# Designing a minibinder for an arginine repressor

The target is the arginine repressor from Oscillospiraceae: MKATRHAKILELIQNHTVTTQEELQTLLEGCGFYATQATISRDIRELRLVKVLSPGGLYYYTQNTAAPADTLQLSGDSVFMRSIRSVDCAGNIVVIKTHSAMASAVCEAVDNSNRPEILGTIAGENTIFVLLKTEHFADEFCNHLRELMKKNLSR

The starting minibinder is: WPPDSADALRISLLNGTTIRLDRDELTRASPLAFGRLLARYARERGYEAILDRDGDTLNFAIWRADADEDDDDESARSALRELRRFLRRYGLAQ

Structure prediction before any mutation:
């Protein structure tokens, strides 16, 4: 039941430009899947779906398939790297600015990287603070993200 | 996503219960600021919380982190009790 609902969600977002969870709920109902709004929100988090900005200026849901779960360590080709606007560090904190719809997804990718040098993260709407154990780790992490951003910018 | 432009915060539970808090009802905070505060409160108590924009409304979903789908009704009742406790602190519920 859950697995089948998840498969349908993935099919729907590939075949439609889905911009809201309400829209996704309506599409699912048309396919015979009756799920509450909170269930759909949980599905989106579990499937690691992300919102990206279309050429037409609308944010829409898509799969984060450019980076498999075990490679969600901020690879240069990942969808979430395209959502980062800037990265800076101050002491042992790295500040990541994103498009506002993407802060939680980027933060989750950082958390899922299982980096022992990271003590914790806090995500706002468009800003993420990553607390690292030392200034050295923060500097390395910040530079790593900047290098990944350069690869996305050139392509 | 423009910051603080939403008209309301819509809180959704796994059993389909919703609570809507309009901008006018949140006299000391925007829907976004209040949603972040609520999310922090919920996460500290073992809940998952997701805040996402859905048109002019911020969609806030909350569920117990340890809930299976078989436990959705119990998870929703637990979350509702915590939510009502939190809202009472801010004069938004009985």
């Amino acid at each position: 039941m859950k697995a089948t609902r998840h498969a349908k969600i993935l099919e729907l977002i590939q075949n439609h430009t889905v911009t809201t969870q309400e829209e996704l709920q309506t599409l699912l109902e048309g396919c015979g899947f009756y799920a509450t709004q909170a269930t759909i929100s949980r599905d989106i988090r579990e499937l690691r779906l992300v919102k990206v900005l279309s050429p037409g200026g609308l944010y829409y849901y898509t799969q984060n398939t450019a980076a498999p779960a075990d490679t969600l360590q901020l690879s240069g080709d990942s969808v979430f790297m395209r959502s980062i606007r800037s990265v800076d560090c101050a002491g042992n904190i790295v500040v990541i600015k994103t498009h506002s719809a993407m802060a939680s997804a980027v933060c989750e990718a950082v958390d899922n990287s299982n980096r022992p040098e990271i003590l914790g993260t806090i995500a706002g709407e468009n800003t993420i603070f990553v607390l690292l154990k030392t200034e050295h780790f923060a500097d390395e992490f910040c530079n790593h993200l900047r290098e990944l951003m350069k690869k996305n910018l050139s392509r | 996503w423009p910051p603080d432009s939403a008209d309301a915060l819509r809180i959704s539970l796994l059993n389909g219960t919703t609570i809507r808090l309009d901008r006018d009802e949140l006299t000391r905070a925007s829907p976004l600021a209040f949603g972040r505060l609520l999310a922090r409160y919920a996460r500290e108590r073992g809940y998952e919380a997701i805040l996402d924009r859905d048109g002019d409304t911020l969609n806030f979903a909350i569920w117990r982190a340890d809930a299976d789908e078989d436990d959705d009704d119990e998870s929703a009742r637990s979350a509702l009790r915590e939510l009502r406790r939190f809202l009472r602190r801010y004069g938004l519920a009985q």

Nothing here was measured in a lab; all structures and binding effects are computational predictions.

1. The first variant combines S12→R, D54→E and A61→S. The binder's S12 and A61 rest against the target's A38, while D54 hydrogen-bonds to the target's T20, close to the like-charged E22. All told, this variant is predicted to bind more weakly, and the starting design remains the running best. The variant has no reliable pose. Arginine may be too bulky beside A38, and glutamate keeps the unfavorable charge near E22.

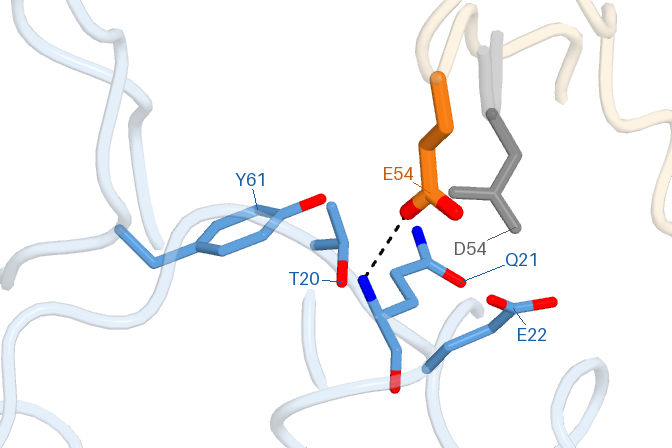
D54→E near the target's T20, Q21 and E22, with the old side chain gray, the new one orange and target residues blue. The close-ups each come from a single predicted structure, whose polar contacts are dashed; only those that persist from model to model count as bonds in the text.

2. Next come N15→D, A67→S and R85→P. N15 grazes the target's T36, A67 grazes its R42, and R85 makes no lasting contact. In the prediction, this variant looks like a better binder and becomes the running best. S67 now hydrogen-bonds to R42, while the other two positions gain nothing. A small hydroxyl accepting a bond from arginine is a plausible explanation, though its effect isn't isolated.

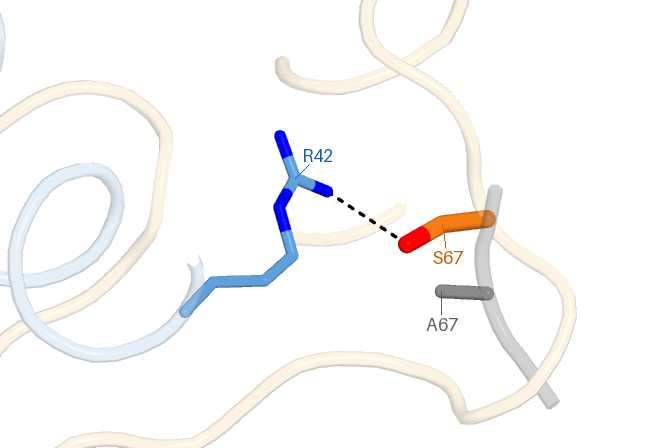
A67→S beside the target's R42.

3. This variant carries R36→S, E48→V, D68→L and D72→Q. The binder's E48 and D72 form salt bridges with the target's R45 and R42. D68 brushes R42, and R36 has no steady partner. With these mutations, predicted affinity falls sharply, and they are discarded. No dependable pose emerges. Stripping three negative charges from a surface facing arginines is the likely cost.

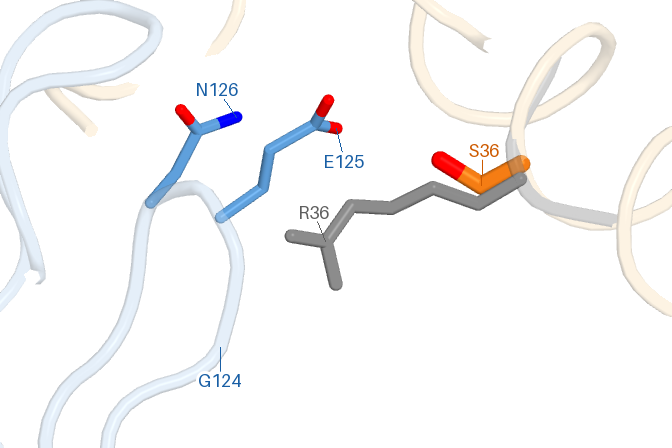
R36→S overlaid on the earlier pose, with the target's G124, E125 and N126.

4. Here the mutations are L13→V, R53→E and D54→F. L13 lightly touches the target's T36 and A38, R53 makes a backbone hydrogen bond with its K51, and D54 bonds to the backbone of its Q21 and E22. Set against the running best, the variant's computed binding is inferior, so it is dropped. The pose shifts, and F54 lies against the target's Q21, E22 and Q37 without those hydrogen bonds. E53 hardly reaches K51, and the binder's D70 takes over E69's salt bridge to the target's R5. A greasy ring probably suits this polar pocket poorly.

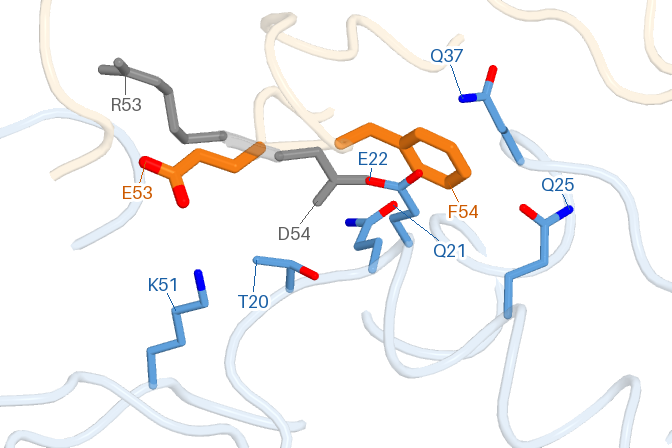
D54→F and R53→E near the target's Q21, E22, Q37 and K51, with the old binder overlaid on the new pose.

5. Now S30→G, L32→I, I50→M and D54→N arrive together. S30 and L32 have no steady contacts, I50 leans on the target's R45, and D54 sits against its T20 and Q21. All told, the variant is predicted to bind more strongly, and all four mutations carry forward. M50 reaches across the target's S41, I44 and R45, and N54 hydrogen-bonds to its E22, though the binder's R53 loses its bond to K51. Flexible methionine seems to cover more of the target's helix, while asparagine keeps aspartate's size and polarity but can donate a bond to an acid.

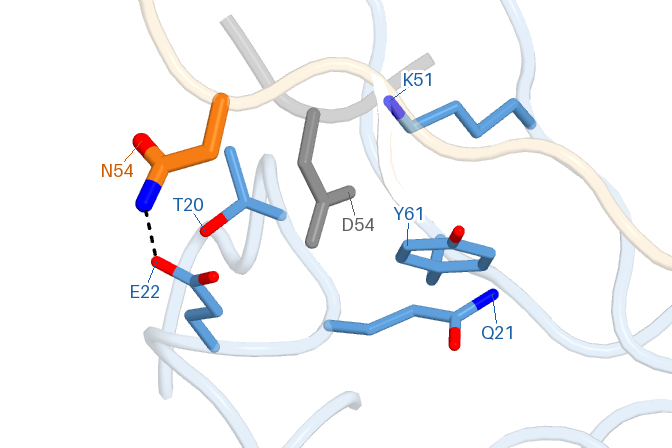
D54→N among the target's T20, Q21 and E22.

6. The next set is E48→Y, A61→V and W63→S. E48 pairs with the target's R45, A61 sits on its A38, and W63 spreads over its S41, R42 and R45. The modelled variant looks like a much worse binder than the running best, which stays. Its placement is uncertain. Serine cannot replace the broad face that tryptophan offers to arginine side chains, and the R45 salt bridge goes too, so either loss could be responsible.

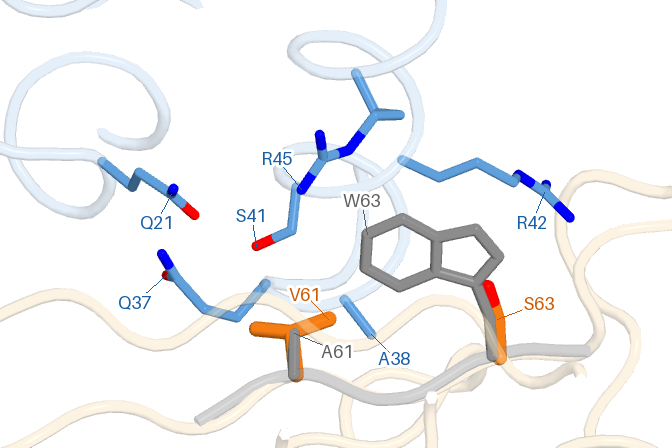
W63→S and A61→V overlaid on the earlier pose, near the target's A38, S41, R42 and R45.

7. This variant tries L14→K, M50→I and E69→D. L14 nestles against the target's A38 and R42, with a backbone hydrogen bond to T36. M50 covers the target's S41, I44 and R45, and E69 touches its K2 and pairs with its R5. With these changes, expected affinity drops steeply, and none is kept. There is no trustworthy pose. The starting design tolerated isoleucine at 50, so suspicion falls more on a lysine next to R42 or the shorter acid at 69.

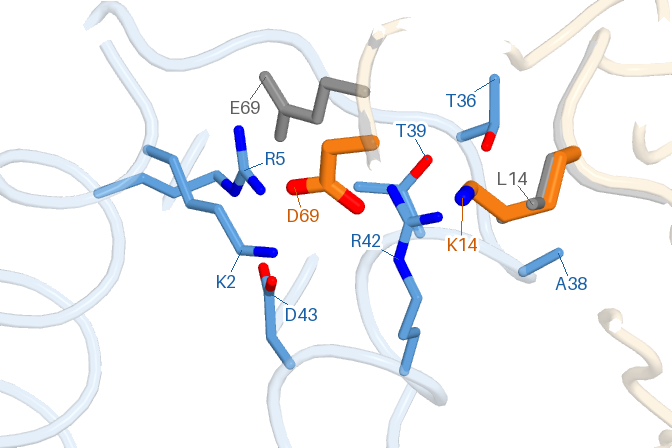
L14→K and E69→D overlaid on the earlier pose, near the target's R5, T36, A38 and R42.

8. Next are S12→N, L14→E, D52→F and D68→A. S12 now touches the target's Q37, L14 its A38 and R42, and D68 just skims R42. D52 forms a salt bridge with the target's K51 and hydrogen bonds with its Y61 and the Q21 backbone. Compared with the running best, predicted binding proves far inferior, and the variant is set aside. It finds no convincing pose. Phenylalanine can make none of D52's polar bonds, and even a charge complementary to R42 may not replace leucine's packing.

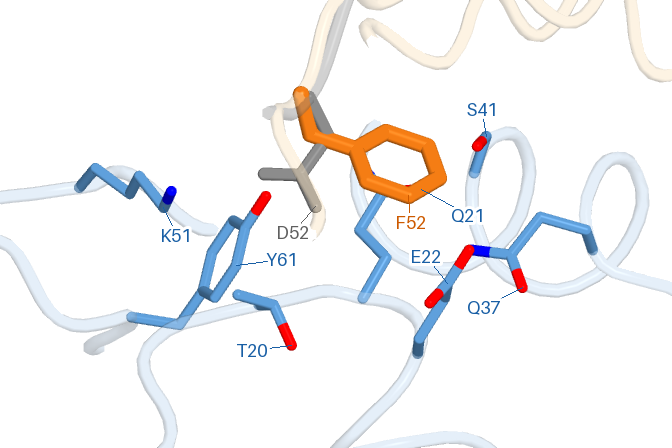
D52→F overlaid on the earlier pose, near the target's Q21, K51 and Y61.

9. Three aromatics enter with G16→Y, R43→Y and D68→W. G16 and D68 make only glancing contact with the target's T36 and R42, and the binder's R43 sits near the like-charged R45 of the target. All told, the variant is computed to bind far more weakly and is left behind. No pose is reliable, and the sparse old contacts don't explain the loss. Large rings may crowd the interface, or the fold may need glycine at 16.

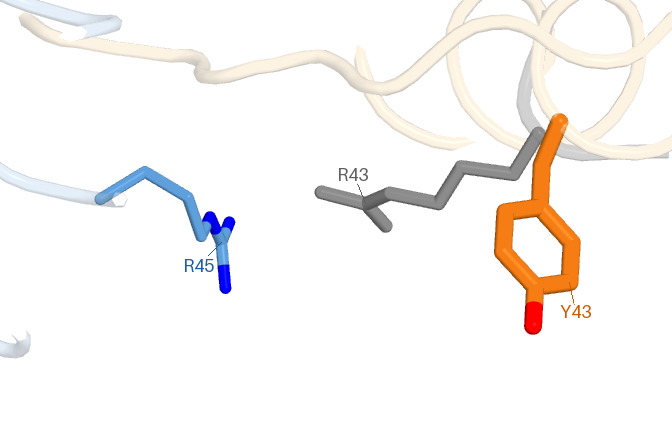
R43→Y overlaid on the earlier pose, beside the target's R45.

10. This variant has L14→V, A49→M and D68→M. L14 rests on the target's A38 and R42, while A49 and D68 are at the fringes of its R45 and R42. By prediction, it looks like a much poorer binder, so the running best holds. The pose is again unresolved. Valine is hydrophobic but shorter, and may not fill leucine's place. However, every variant so far that removes D68 has also fared badly, so that charge could matter despite its slight contact.

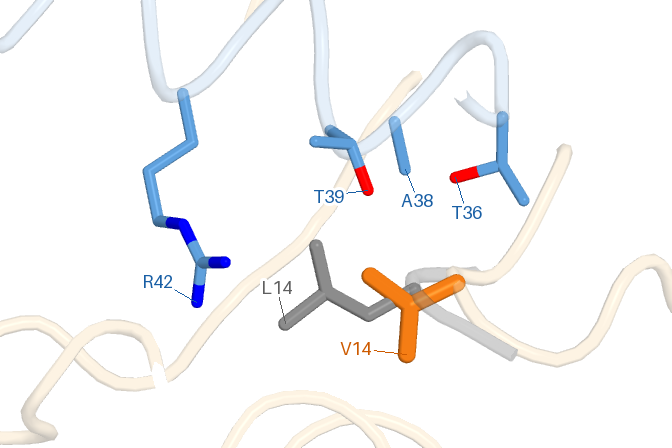
L14→V overlaid on the earlier pose, with the target's T36, A38, T39 and R42.

11. Here S12→T and L14→P join M50→I and E69→D. The old residues meet the target at Q37 (S12), at T36, A38 and R42 (L14), at S41, I44 and R45 (M50), and at K2 and R5 (E69). With these four, modelled affinity plunges, and the variant is rejected. It has no settled pose. Proline restricts the backbone and lacks an amide hydrogen, which could disrupt the bond to T36, but the two mutations shared with variant 7 are also suspects.

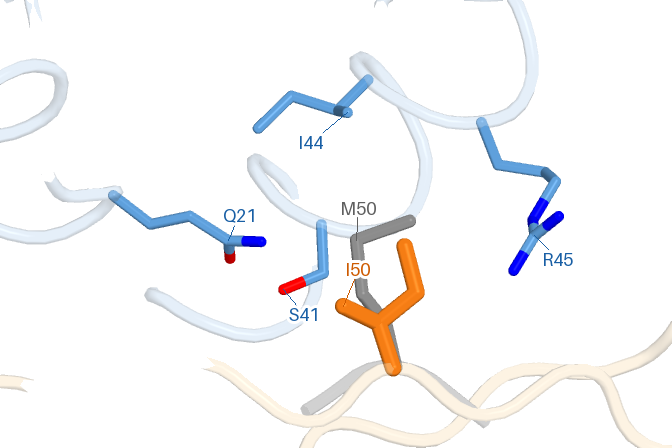
M50→I overlaid on the earlier pose, near the target's S41, I44 and R45.

12. The next mutations are D22→E, A33→V and R36→A. None of these binder residues has a steady target contact, and the latter two lie on the binder's first helix. Set against the running best, the variant's predicted binding is far superior, and it takes over. A second patch of the target is now engaged: V33 meets its V79 and M102, and A36 fits against its F80, A105 and E108. The binder's W1 and P2 also settle onto M102, while position 22 still touches nothing. Trading a long, charged arginine for alanine probably lets this largely hydrophobic surface approach, with valine adding packing. Serine at 36 brought no such gain in variant 3, but it came with the loss of three acids.

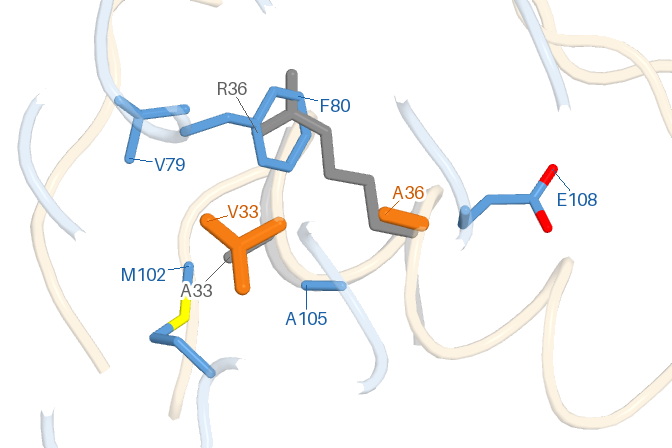
R36→A and A33→V with the target's V79, F80, M102, A105 and E108, the old binder overlaid on the new pose.

13. This variant brings D4→E, I32→V, D52→L and E69→H. D4 touches the target's V79, and I32 now lies against its D77 and F80. D52 bonds to the target's Q21, K51 and Y61, and E69 pairs with its R5. All told, the variant is expected to bind much more weakly and is not retained. No credible pose results. Leucine is close to aspartate in shape but has none of its polarity, and losing two salt bridges probably outweighs the subtler changes.

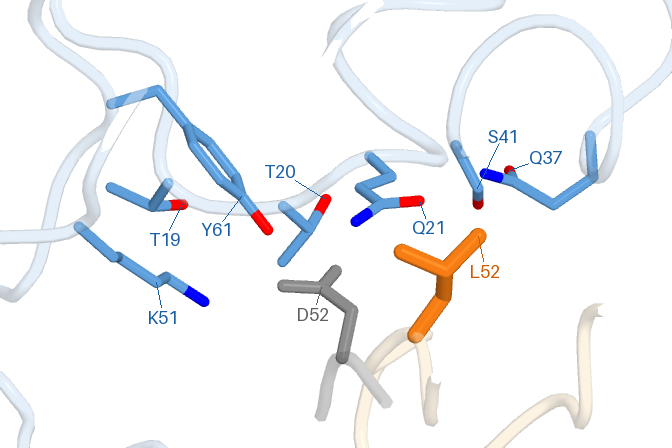
D52→L overlaid on the earlier pose, near the target's Q21, K51 and Y61.

14. Next come L13→V, I32→R, A61→I and E69→D. L13 skims the target's T36 and A38, I32 contacts its D77 and F80, A61 its A38, and E69 its K2 and R5. The modelled variant looks like a far worse binder, leaving the running best unchanged. I61 touches the target's A38 and S41, and D69 forms salt bridges with both R5 and R42. But R32 finds no steady partner, and the binder's W1 and P2 come off the second patch. Arginine beside F80 may be prying that patch apart, which gains elsewhere apparently cannot offset.

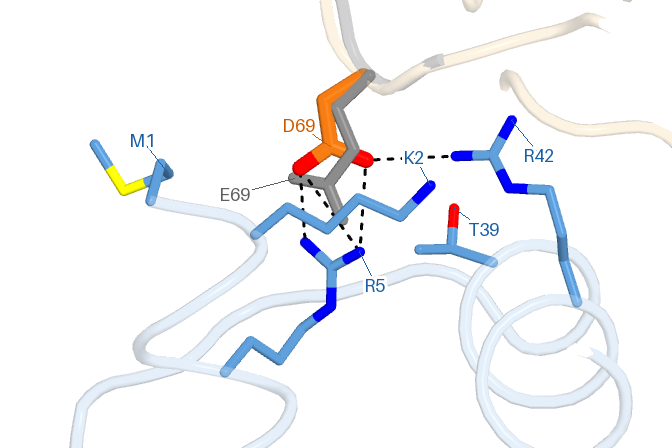
E69→D near the target's K2, R5 and R42, with the old binder overlaid on the new pose.

15. Now the mutations are D15→E, E48→I and E69→Y. D15 only grazes the target's T36, while E48 and E69 pair with its R45 and R5. With these, computed affinity falls a long way, and they are dropped. The variant cannot be placed with confidence. As in variant 3, the likely problem is removing acids that face the target's arginines.

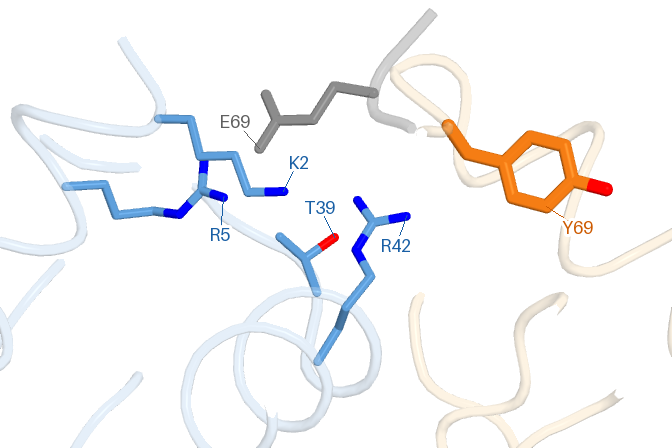
E69→Y overlaid on the earlier pose, near the target's K2, R5 and R42.

16. This variant combines L37→V, D52→P, R53→E and S67→T. L37 touches the target's A105, D52 bonds to its Q21, K51 and Y61, R53 now pairs with its D77, and S67 bonds to its R42. Beside the running best, its predicted binding is much inferior, so it goes no further. There is no firm pose. Proline removes D52's bonds and may distort the strand, while glutamate at 53 would turn attraction to D77 into repulsion.

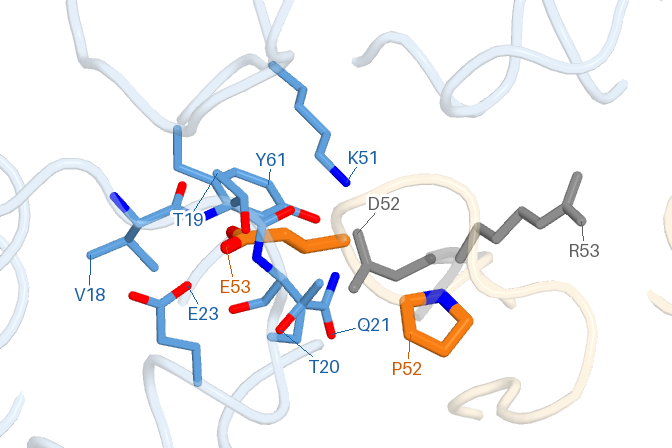
R53→E and D52→P overlaid on the earlier pose, near the target's Q21, K51 and Y61.

17. Here we have W1→F, R10→V and A36→K. W1 rests on the target's M102, R10 forms a salt bridge with its E22, and A36 fits against its F80, A105 and E108. All told, the variant is predicted to bind far more weakly and is discarded. The pose shifts, none of the new residues holds a contact, and the binder's P2 and P3 lose theirs. Lysine, like the original arginine, is probably too long for position 36, though the other two losses may contribute.

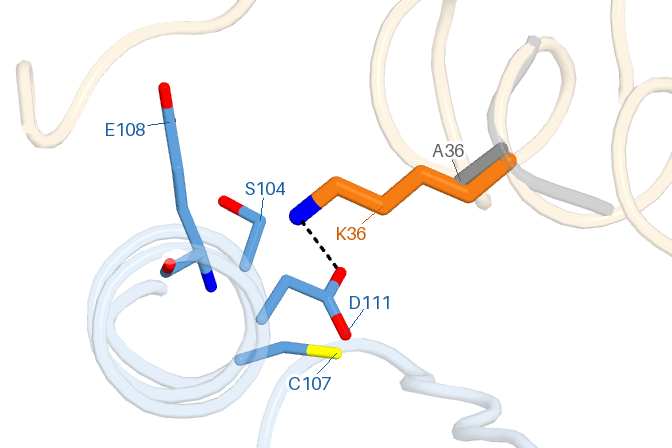
A36→K near the target's S104, C107, E108 and D111, with the old binder overlaid on the new pose.

The best design overall is variant 12, which includes the mutations of variants 2 and 5 and is predicted to bind far better than the starting design: WPPDSADALRISLLDGTTIRLERDELTRAGPIVFGALLARYARERGYEAMLDRNGDTLNFAIWRADSDEDDDDESARSALRELRPFLRRYGLAQ

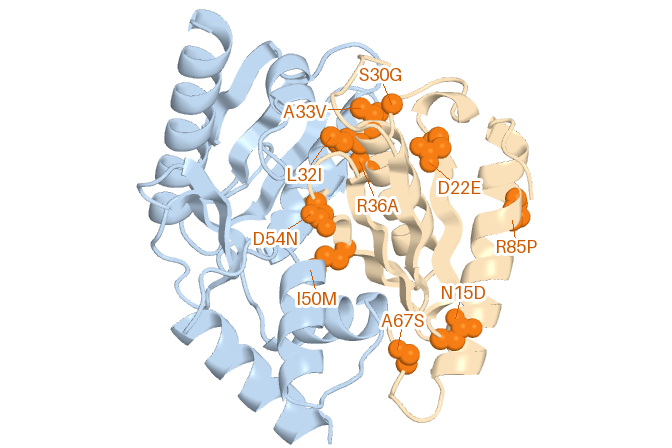
The final complex, with the target pale blue, the binder pale orange and side chains that differ from the start as orange spheres.

So what does this target want? Mutations always came in groups, so individual preferences are inferences, but the predictions favor a binder that grips two patches. At the target's helix running from Q37 to R45, they favor packing from the binder's L14, M50 and W63, with small residues at 12 and 61. Around that core, they favor acids at binder positions 48, 69 and 72 to meet the target's R45, R5 and R42, and serine at 67. The nearby polar pocket suits aspartate at 52 for the target's Q21, K51 and Y61, with asparagine at 54 and arginine at 10 for its E22.

At the second patch, around the target's V79, F80, M102 and A105, the predictions favor compact hydrophobic residues on the binder: I32, V33, A36 and L37, joined by W1 and P2. At its rim, the binder's R40 and R43 pair with the target's E108, and R53 with its D77. The changes to avoid are long, charged side chains at 32 or 36, hydrophobic ones at 52 or 54, replacing L14, and removing the acids that face the target's arginines.